The binder covers a largely acidic surface, made of loops and a short stretch of helix, on a thioredoxin domain-containing protein from Burkholderiales. All structures and outcomes here are computational predictions, not laboratory measurements.

Target sequence: MSASEPLLIACLCAAWCGTCREYEPLFDSLRVEHPDAQFAWVDIEDNDEVLGPIDVENFPTLLIARGDTPLFFGTVLPHVQTLARLVQSAAEGNLPGVREMGLEGMPARIRALRSHDV

Starting binder: QPLSRREARKEFREVRKAAARKALAQGESPEYVDARERAAGGLFEEALQDYLRNGRVGPDDEEVEEIYPLFREEFPSVEDFRGFIIDIIRRVPQ

Computed backbone of the complex, before any changes:
Amino acid sequence: MSASEPLLIACLCAAWCGTCREYEPLFDSLRVEHPDAQFAWVDIEDNDEVLGPIDVENFPTLLIARGDTPLFFGTVLPHVQTLARLVQSAAEGNLPGVREMGLEGMPARIRALRSHDV
Amino acid sequence: QPLSRREARKEFREVRKAAARKALAQGESPEYVDARERAAGGLFEEALQDYLRNGRVGPDDEEVEEIYPLFREEFPSVEDFRGFIIDIIRRVPQ
Repeated sequence: MSASEPLLIACLCAAWCGTCREYEPLFDSLRVEHPDAQFAWVDIEDNDEVLGPIDVENFPTLLIARGDTPLFFGTVLPHVQTLARLVQSAAEGNLPGVREMGLEGMPARIRALRSHDV
Repeated sequence: QPLSRREARKEFREVRKAAARKALAQGESPEYVDARERAAGGLFEEALQDYLRNGRVGPDDEEVEEIYPLFREEFPSVEDFRGFIIDIIRRVPQ
């Protein structure tokens, strides 16, 4: 039962971010390739509460988590190959983990935003 | 009164959204309003980052003039609008 906890792939963005707008279709394209994962596009200006104590410095910022455990948190370049490799590494359990403090609860808060999309 | 980066973005967001609602109510096209609102958000973010990284206080007058028409009901001049942006940014600690 290796997938008992679902994988979350969340992109934290803002509507004014041109890089984010270029990234969104690439992000959506990978959803088809990972049907067991939840993909979430999060506008942090509309959903500020998901951040908890975190202050996102740059956009886009990617969160990958299994269940409630963060596996990756960081700014990403808008390249589909980079995202695909990160998602595949997460699915395979090959990410080294996250040292960022304050990420507790962020996966759950993001999952709660779009309950009808789960 | 100091602001976090997050609070500064939120403060300007409220002004952008208010301006956009008024422009739509006055019959401006949604495409025009959306483009100007996004440009305003991007301009604010660039100015904030330049301030935090380099200590430079902007945006430039030319950049503000391009988006200012969206905000003219809130601000009587380009200079007043630019000053408002600068006042928010300078409240963020470096």

Every edit is made in the binder. Each mutant is compared with the parent sequence, meaning the best design up to that point.

## Mutant 1

Is Gly41Ser expected to increase affinity for the target?

Result: No, a decrease is expected. Gly41, in the binder's second helix, just grazes the target's Trp16. With serine, the model finds no reliable bound arrangement, perhaps because a side chain has little room here.

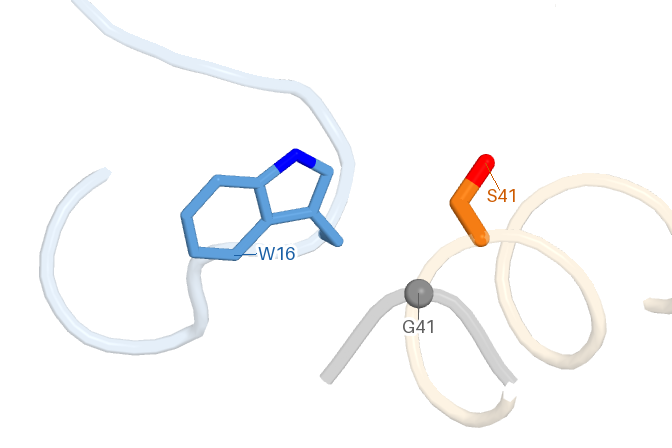
Gly41Ser beside the target's Trp16, with the old residue in gray, the new one in orange and the target in blue. Only one of the repeated predictions is pictured each time, with dashes for its possible hydrogen bonds; only those that persist from model to model count as bonds in the text.

## Mutant 2

Is Gly41Ala a favourable change for binding?

Result: No, it is predicted to be unfavourable. The light touch on the target's Trp16 again gives way to an uncertain placement. Alanine adds only a methyl group, so size seems a likelier problem than serine's polarity.

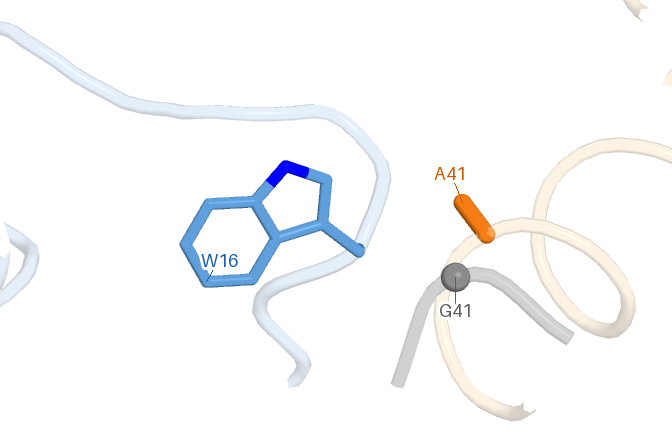
Gly41Ala beside the target's Trp16.

## Mutant 3

Is binding enhanced by Arg16Val?

Result: No, predicted binding is diminished. Arg16, in the binder's first helix, forms a salt bridge with the target's Glu45, whereas the mutant cannot be docked with confidence. Valine probably lacks the necessary reach and charge.

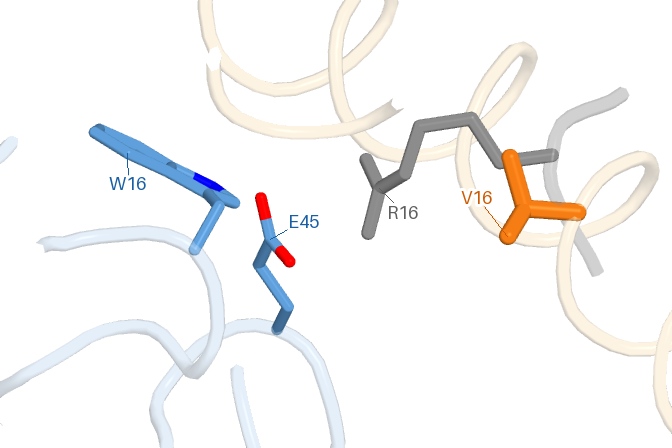
Arg16Val with the target's Trp16 and Glu45.

## Mutant 4

What impact does Gly42Ala have on binding?

Result: Negligible, by prediction. Both glycine and alanine only brush the target's Trp16. This second-helix position appears roomier than its neighbour, but the methyl gains nothing.

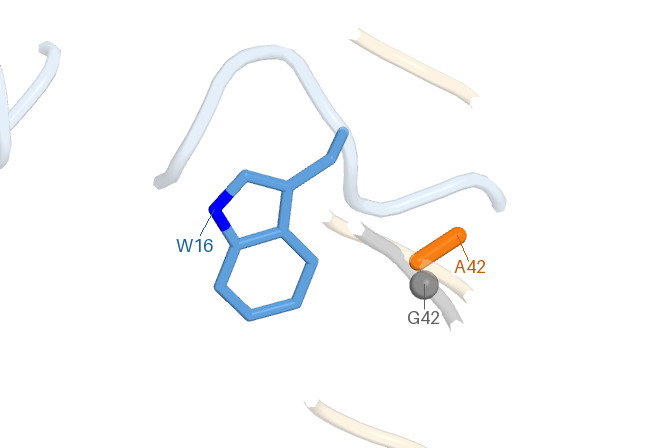
Gly42Ala beside the target's Trp16.

## Mutant 5

Should Arg5Lys raise affinity?

Result: No change is expected. At the start of the first helix, Arg5 rests against the target's Glu57 and pairs with both its Asp55 and Glu57. Lysine keeps only the Glu57 contacts, and the binder's Arg9 loses a hydrogen bond to the target's Val56 backbone. Another long, positive side chain seems sufficient despite these losses.

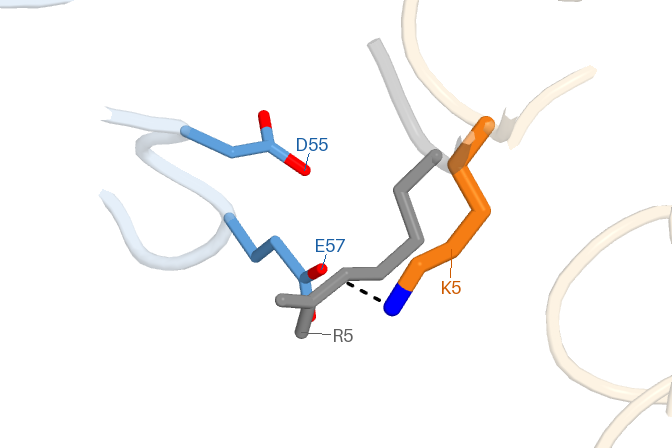
Arg5Lys with the target's Asp55 and Glu57.

## Mutant 6

Does Arg38Leu favour binding?

Result: Yes, the prediction is favourable. Arg38, in the second helix, lies against the target's Trp16 but also near its like-charged Arg21. Leucine contacts both Ala15 and Trp16 of the target, plausibly suiting this nonpolar patch while removing repulsion.

Elsewhere, the binder's Arg5 gains a backbone hydrogen bond to the target's Asp55, and its Arg9 settles against the target's Phe59. Arg38Leu enters the parent sequence.

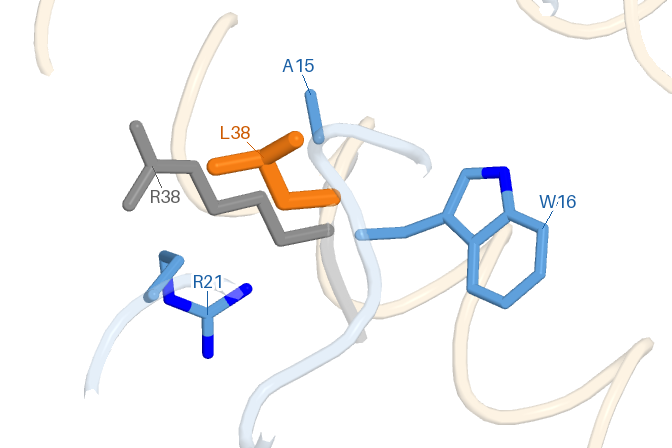
Arg38Leu with the target's Ala15, Trp16 and Arg21.

## Mutant 7

Does Gly42Pro strengthen binding?

Result: No, predicted binding is greatly diminished. Glycine skims the target's Trp16, but the proline mutant has no dependable placement. Proline lacks a backbone amide hydrogen and probably distorts the second helix.

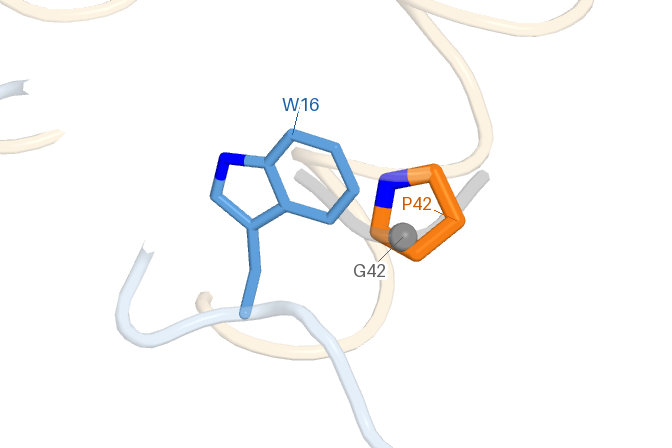
Gly42Pro beside the target's Trp16.

## Mutant 8

How does Arg6Ala affect binding?

Result: Negatively, according to the model. Arg6, in the first helix, hydrogen-bonds to the backbone of the target's Asp48, Gly52 and Ile54. It also forms a salt bridge with the target's Asp48, leans on its Leu51 and makes a backbone hydrogen bond with its Asp55. Alanine only grazes Leu51 and Asp55.

The binder's Arg5 gains a salt bridge to the target's Asp55, while Arg9 loses its bond to the target's Glu57 backbone. The likely cost is removing polar contacts with too little in return.

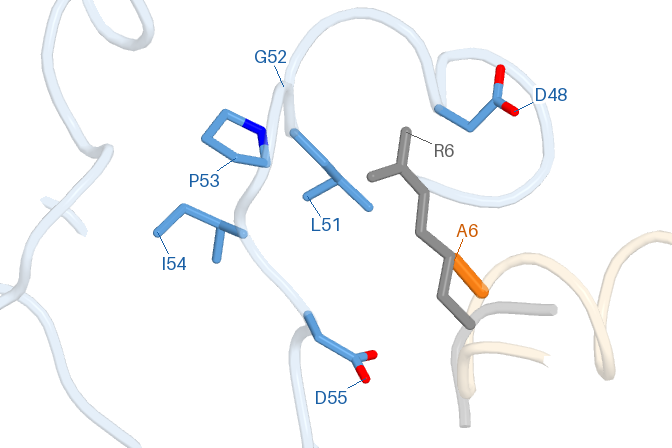
Arg6Ala with the target's Asp48, Leu51 and Gly52 to Asp55.

## Mutant 9

Is Arg6Thr expected to increase affinity?

Result: Yes, an increase is expected. Threonine gives up arginine's contacts with the target's Asp48, Leu51, Gly52 and Ile54, but keeps the backbone hydrogen bond with its Asp55 and adds another hydrogen bond to that residue. The binder's Arg5 also gains a salt bridge to Asp55.

Alanine produced that bridge too, so threonine's hydroxyl is the likelier advantage. One well-placed bond can apparently outweigh a flexible side chain's wider network. Arg6Thr is carried forward.

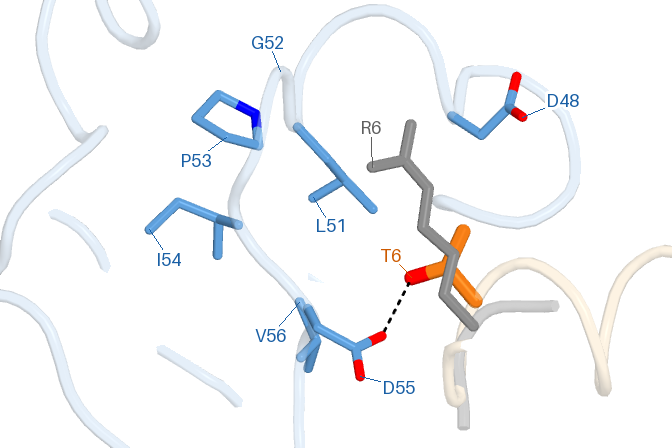
Arg6Thr with the target's Asp48, Leu51 and Gly52 to Val56.

## Mutant 10

Is Arg5Gln a favourable change?

Result: No, it is modelled as unfavourable. Glutamine retains the backbone hydrogen bond to the target's Asp55 and the contact with its Glu57, but neither packs nor forms a salt bridge with Asp55.

In the binder, Ser4 gains contact with the target's Asp55 and Thr6 with its Leu51 and Val56, while Gln49 loses a bond to its Glu57 backbone. Since lysine is tolerated, the missing charge probably matters.

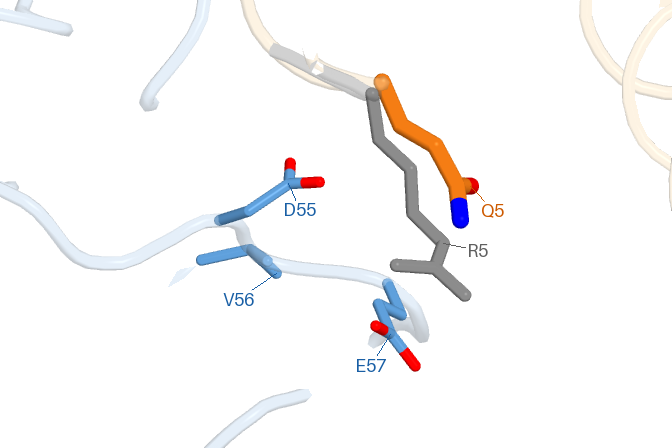
Arg5Gln with the target's Asp55, Val56 and Glu57.

## Mutant 11

Is binding enhanced by Gln49His?

Result: No, computed binding is diminished. Gln49, in the second helix, hydrogen-bonds to the target's Glu57 backbone, whereas histidine merely brushes the target's Asn58. The stiffer ring may be unable to reproduce the amide's geometry.

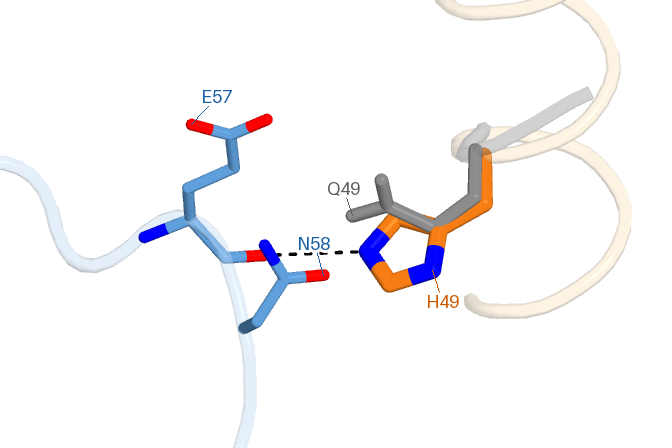
Gln49His with the target's Glu57 and Asn58.

## Mutant 12

What is the impact of Arg9Gln?

Result: Strongly negative, the model predicts. From the first helix, Arg9 hydrogen-bonds to the backbone of the target's Val56 and Glu57 and lies against its Phe59. Glutamine leaves the complex ill-defined. Arginine's length and flat, bond-donating tip probably anchor this loop in a way a shorter amide cannot.

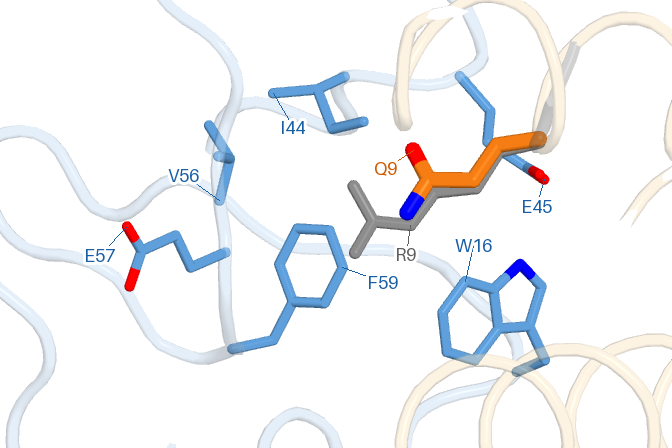
Arg9Gln laid onto the parent sequence's pose, with target residues including Val56, Glu57 and Phe59.

## Mutant 13

Should Gly41Arg raise affinity?

Result: No, a large decrease is expected. Glycine's slight contact with the target's Trp16 is replaced by no credible docking. The bulkiest residue tried here fares worst, consistent with a tight approach between helix and target.

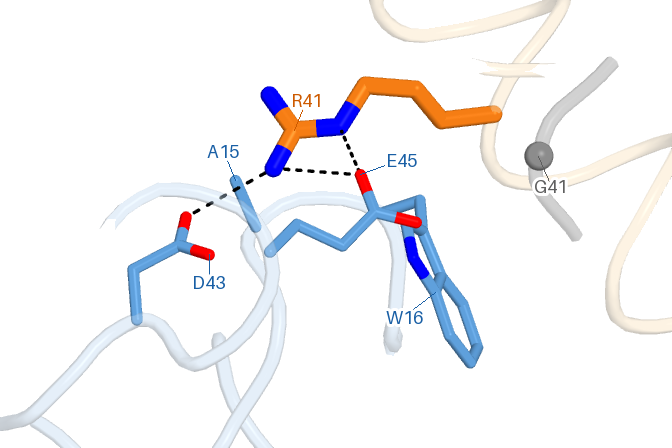
Gly41Arg with the target's Ala15, Trp16, Asp43 and Glu45.

## Mutant 14

Does Lys10Leu favour binding?

Result: Yes, it is predicted to be highly favourable. Lys10, in the first helix, forms a salt bridge with the target's Asp48. Leucine instead nestles against the target's Glu45 and Asp48. The binder's Ser4 also gains contact with the target's Asp55, Thr6 a hydrogen bond to its Val56 backbone, and Arg9 contact with its Trp16.

Acidic residues have nonpolar carbons too, and covering them may be worth more than an exposed ion pair. Lys10Leu joins the parent sequence.

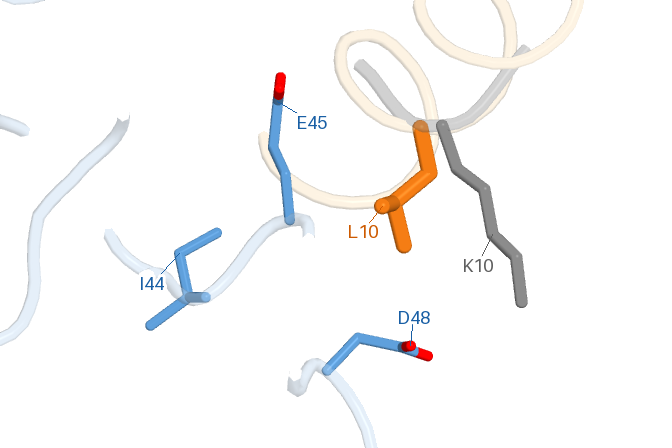
Lys10Leu with the target's Ile44, Glu45 and Asp48.

## Mutant 15

Does Arg5Tyr strengthen binding?

Result: No, predicted binding is sharply diminished. Arginine lies along the target's Asp55 and Glu57, with a backbone hydrogen bond to the former. With tyrosine, no convincing complex emerges. A bulky, uncharged ring probably fits poorly between these acids.

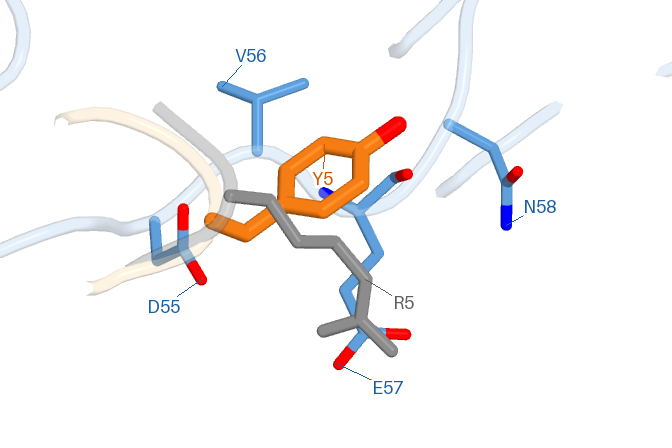
Arg5Tyr laid onto the parent sequence's pose, with the target's Asp55 to Asn58.

## Mutant 16

How does Gly42Glu affect binding?

Result: Negligibly, in the model. Glutamate extends glycine's faint contact with the target's Trp16 to its Gly18 and Arg21, but forms no salt bridge. The binder's Arg53 gains a hydrogen bond to the target's Asn58, while Arg9 loses contact with its Trp16. Position 42 again seems to have room but little to grip.

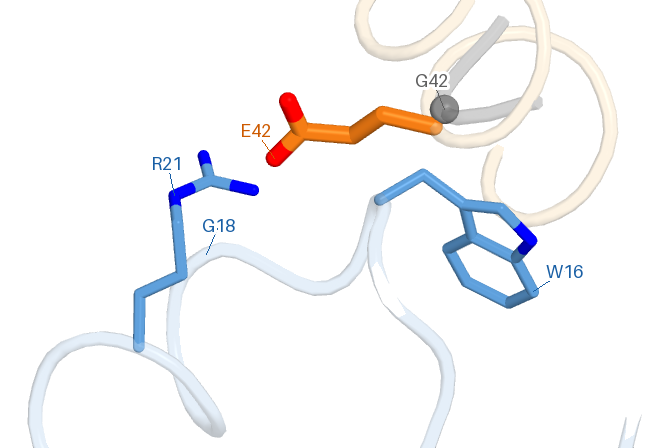
Gly42Glu with the target's Trp16, Gly18 and Arg21.

## Mutant 17

Is Glu14Asp expected to increase affinity?

Result: Yes, an increase is expected. Neither residue at this first-helix position steadily touches the target. The binder's neighbouring Arg13 switches its salt bridge from the target's Asp46 to Asp48, and Gln49 loses its bond to the target's Glu57 backbone. The effect may be indirect, and these contacts do not clearly explain it. Glu14Asp is kept.

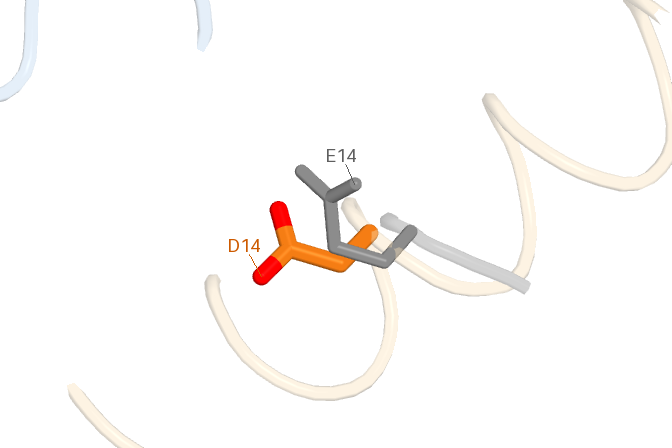
Glu14Asp, with no target residue near enough to draw.

## Mutant 18

Is Ser4Thr a favourable change?

Result: It is predicted to be neutral. In the loop before the first helix, both residues rest against the target's Asp55. The extra methyl seems to add nothing useful.

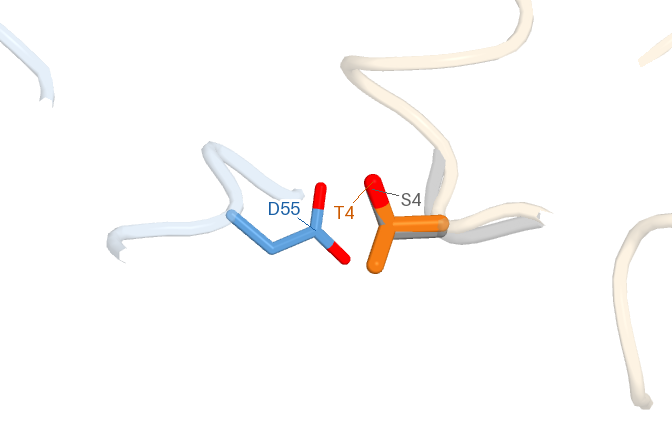
Ser4Thr beside the target's Asp55.

## Mutant 19

Is binding enhanced by Arg5Thr?

Result: No, modelled binding is diminished. Threonine preserves the backbone hydrogen bond to the target's Asp55 but loses arginine's contact with its Glu57. It is probably too short, and it also removes a positive charge from an acidic neighbourhood.

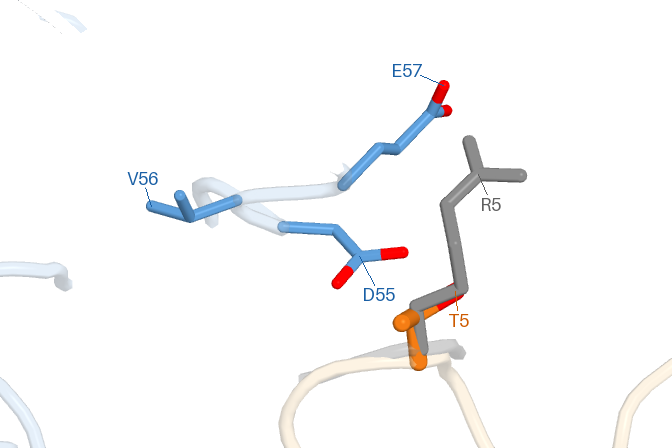
Arg5Thr with the target's Asp55, Val56 and Glu57.

## What this target wants

The best design carries Arg6Thr + Lys10Leu + Glu14Asp + Arg38Leu. It is predicted to bind far better than the starting binder, and its interface is modelled with confidence.

Final binder: QPLSRTEARLEFRDVRKAAARKALAQGESPEYVDARELAAGGLFEEALQDYLRNGRVGPDDEEVEEIYPLFREEFPSVEDFRGFIIDIIRRVPQ

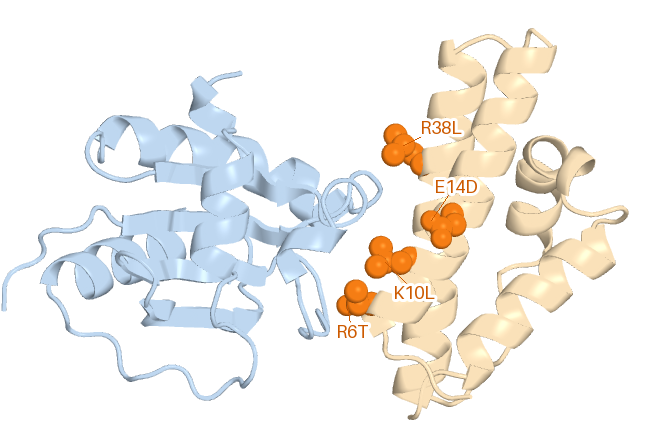
The final complex, with the target in pale blue, the binder in pale orange and the side chains that differ from the start as orange spheres.

The binder's first helix carries most of the interface. Against the target's loop from Asp55 to Phe59, the predictions favour a long, positive side chain at binder position 5, a small hydrogen-bonding threonine at 6 and arginine at 9. Further along, the binder's Arg13, Arg16 and Lys17 pair with the target's Asp48, Glu45 and Asp46 respectively, though of these only Arg16 is tested by an edit.

Charge matching is not the whole story. The predictions favour leucine at binder position 10, against the target's Glu45 and Asp48, and at 38, against its Ala15 and Trp16. The binder's Glu45 also rests on that tryptophan. Aspartate is preferred at binder position 14 for unclear reasons, and glutamine is preferred to histidine at 49.

The predictions argue against any side chain at binder position 41, proline at 42, alanine at 6, uncharged replacements at 5, 9 or 16, and a positive charge facing the target's Arg21.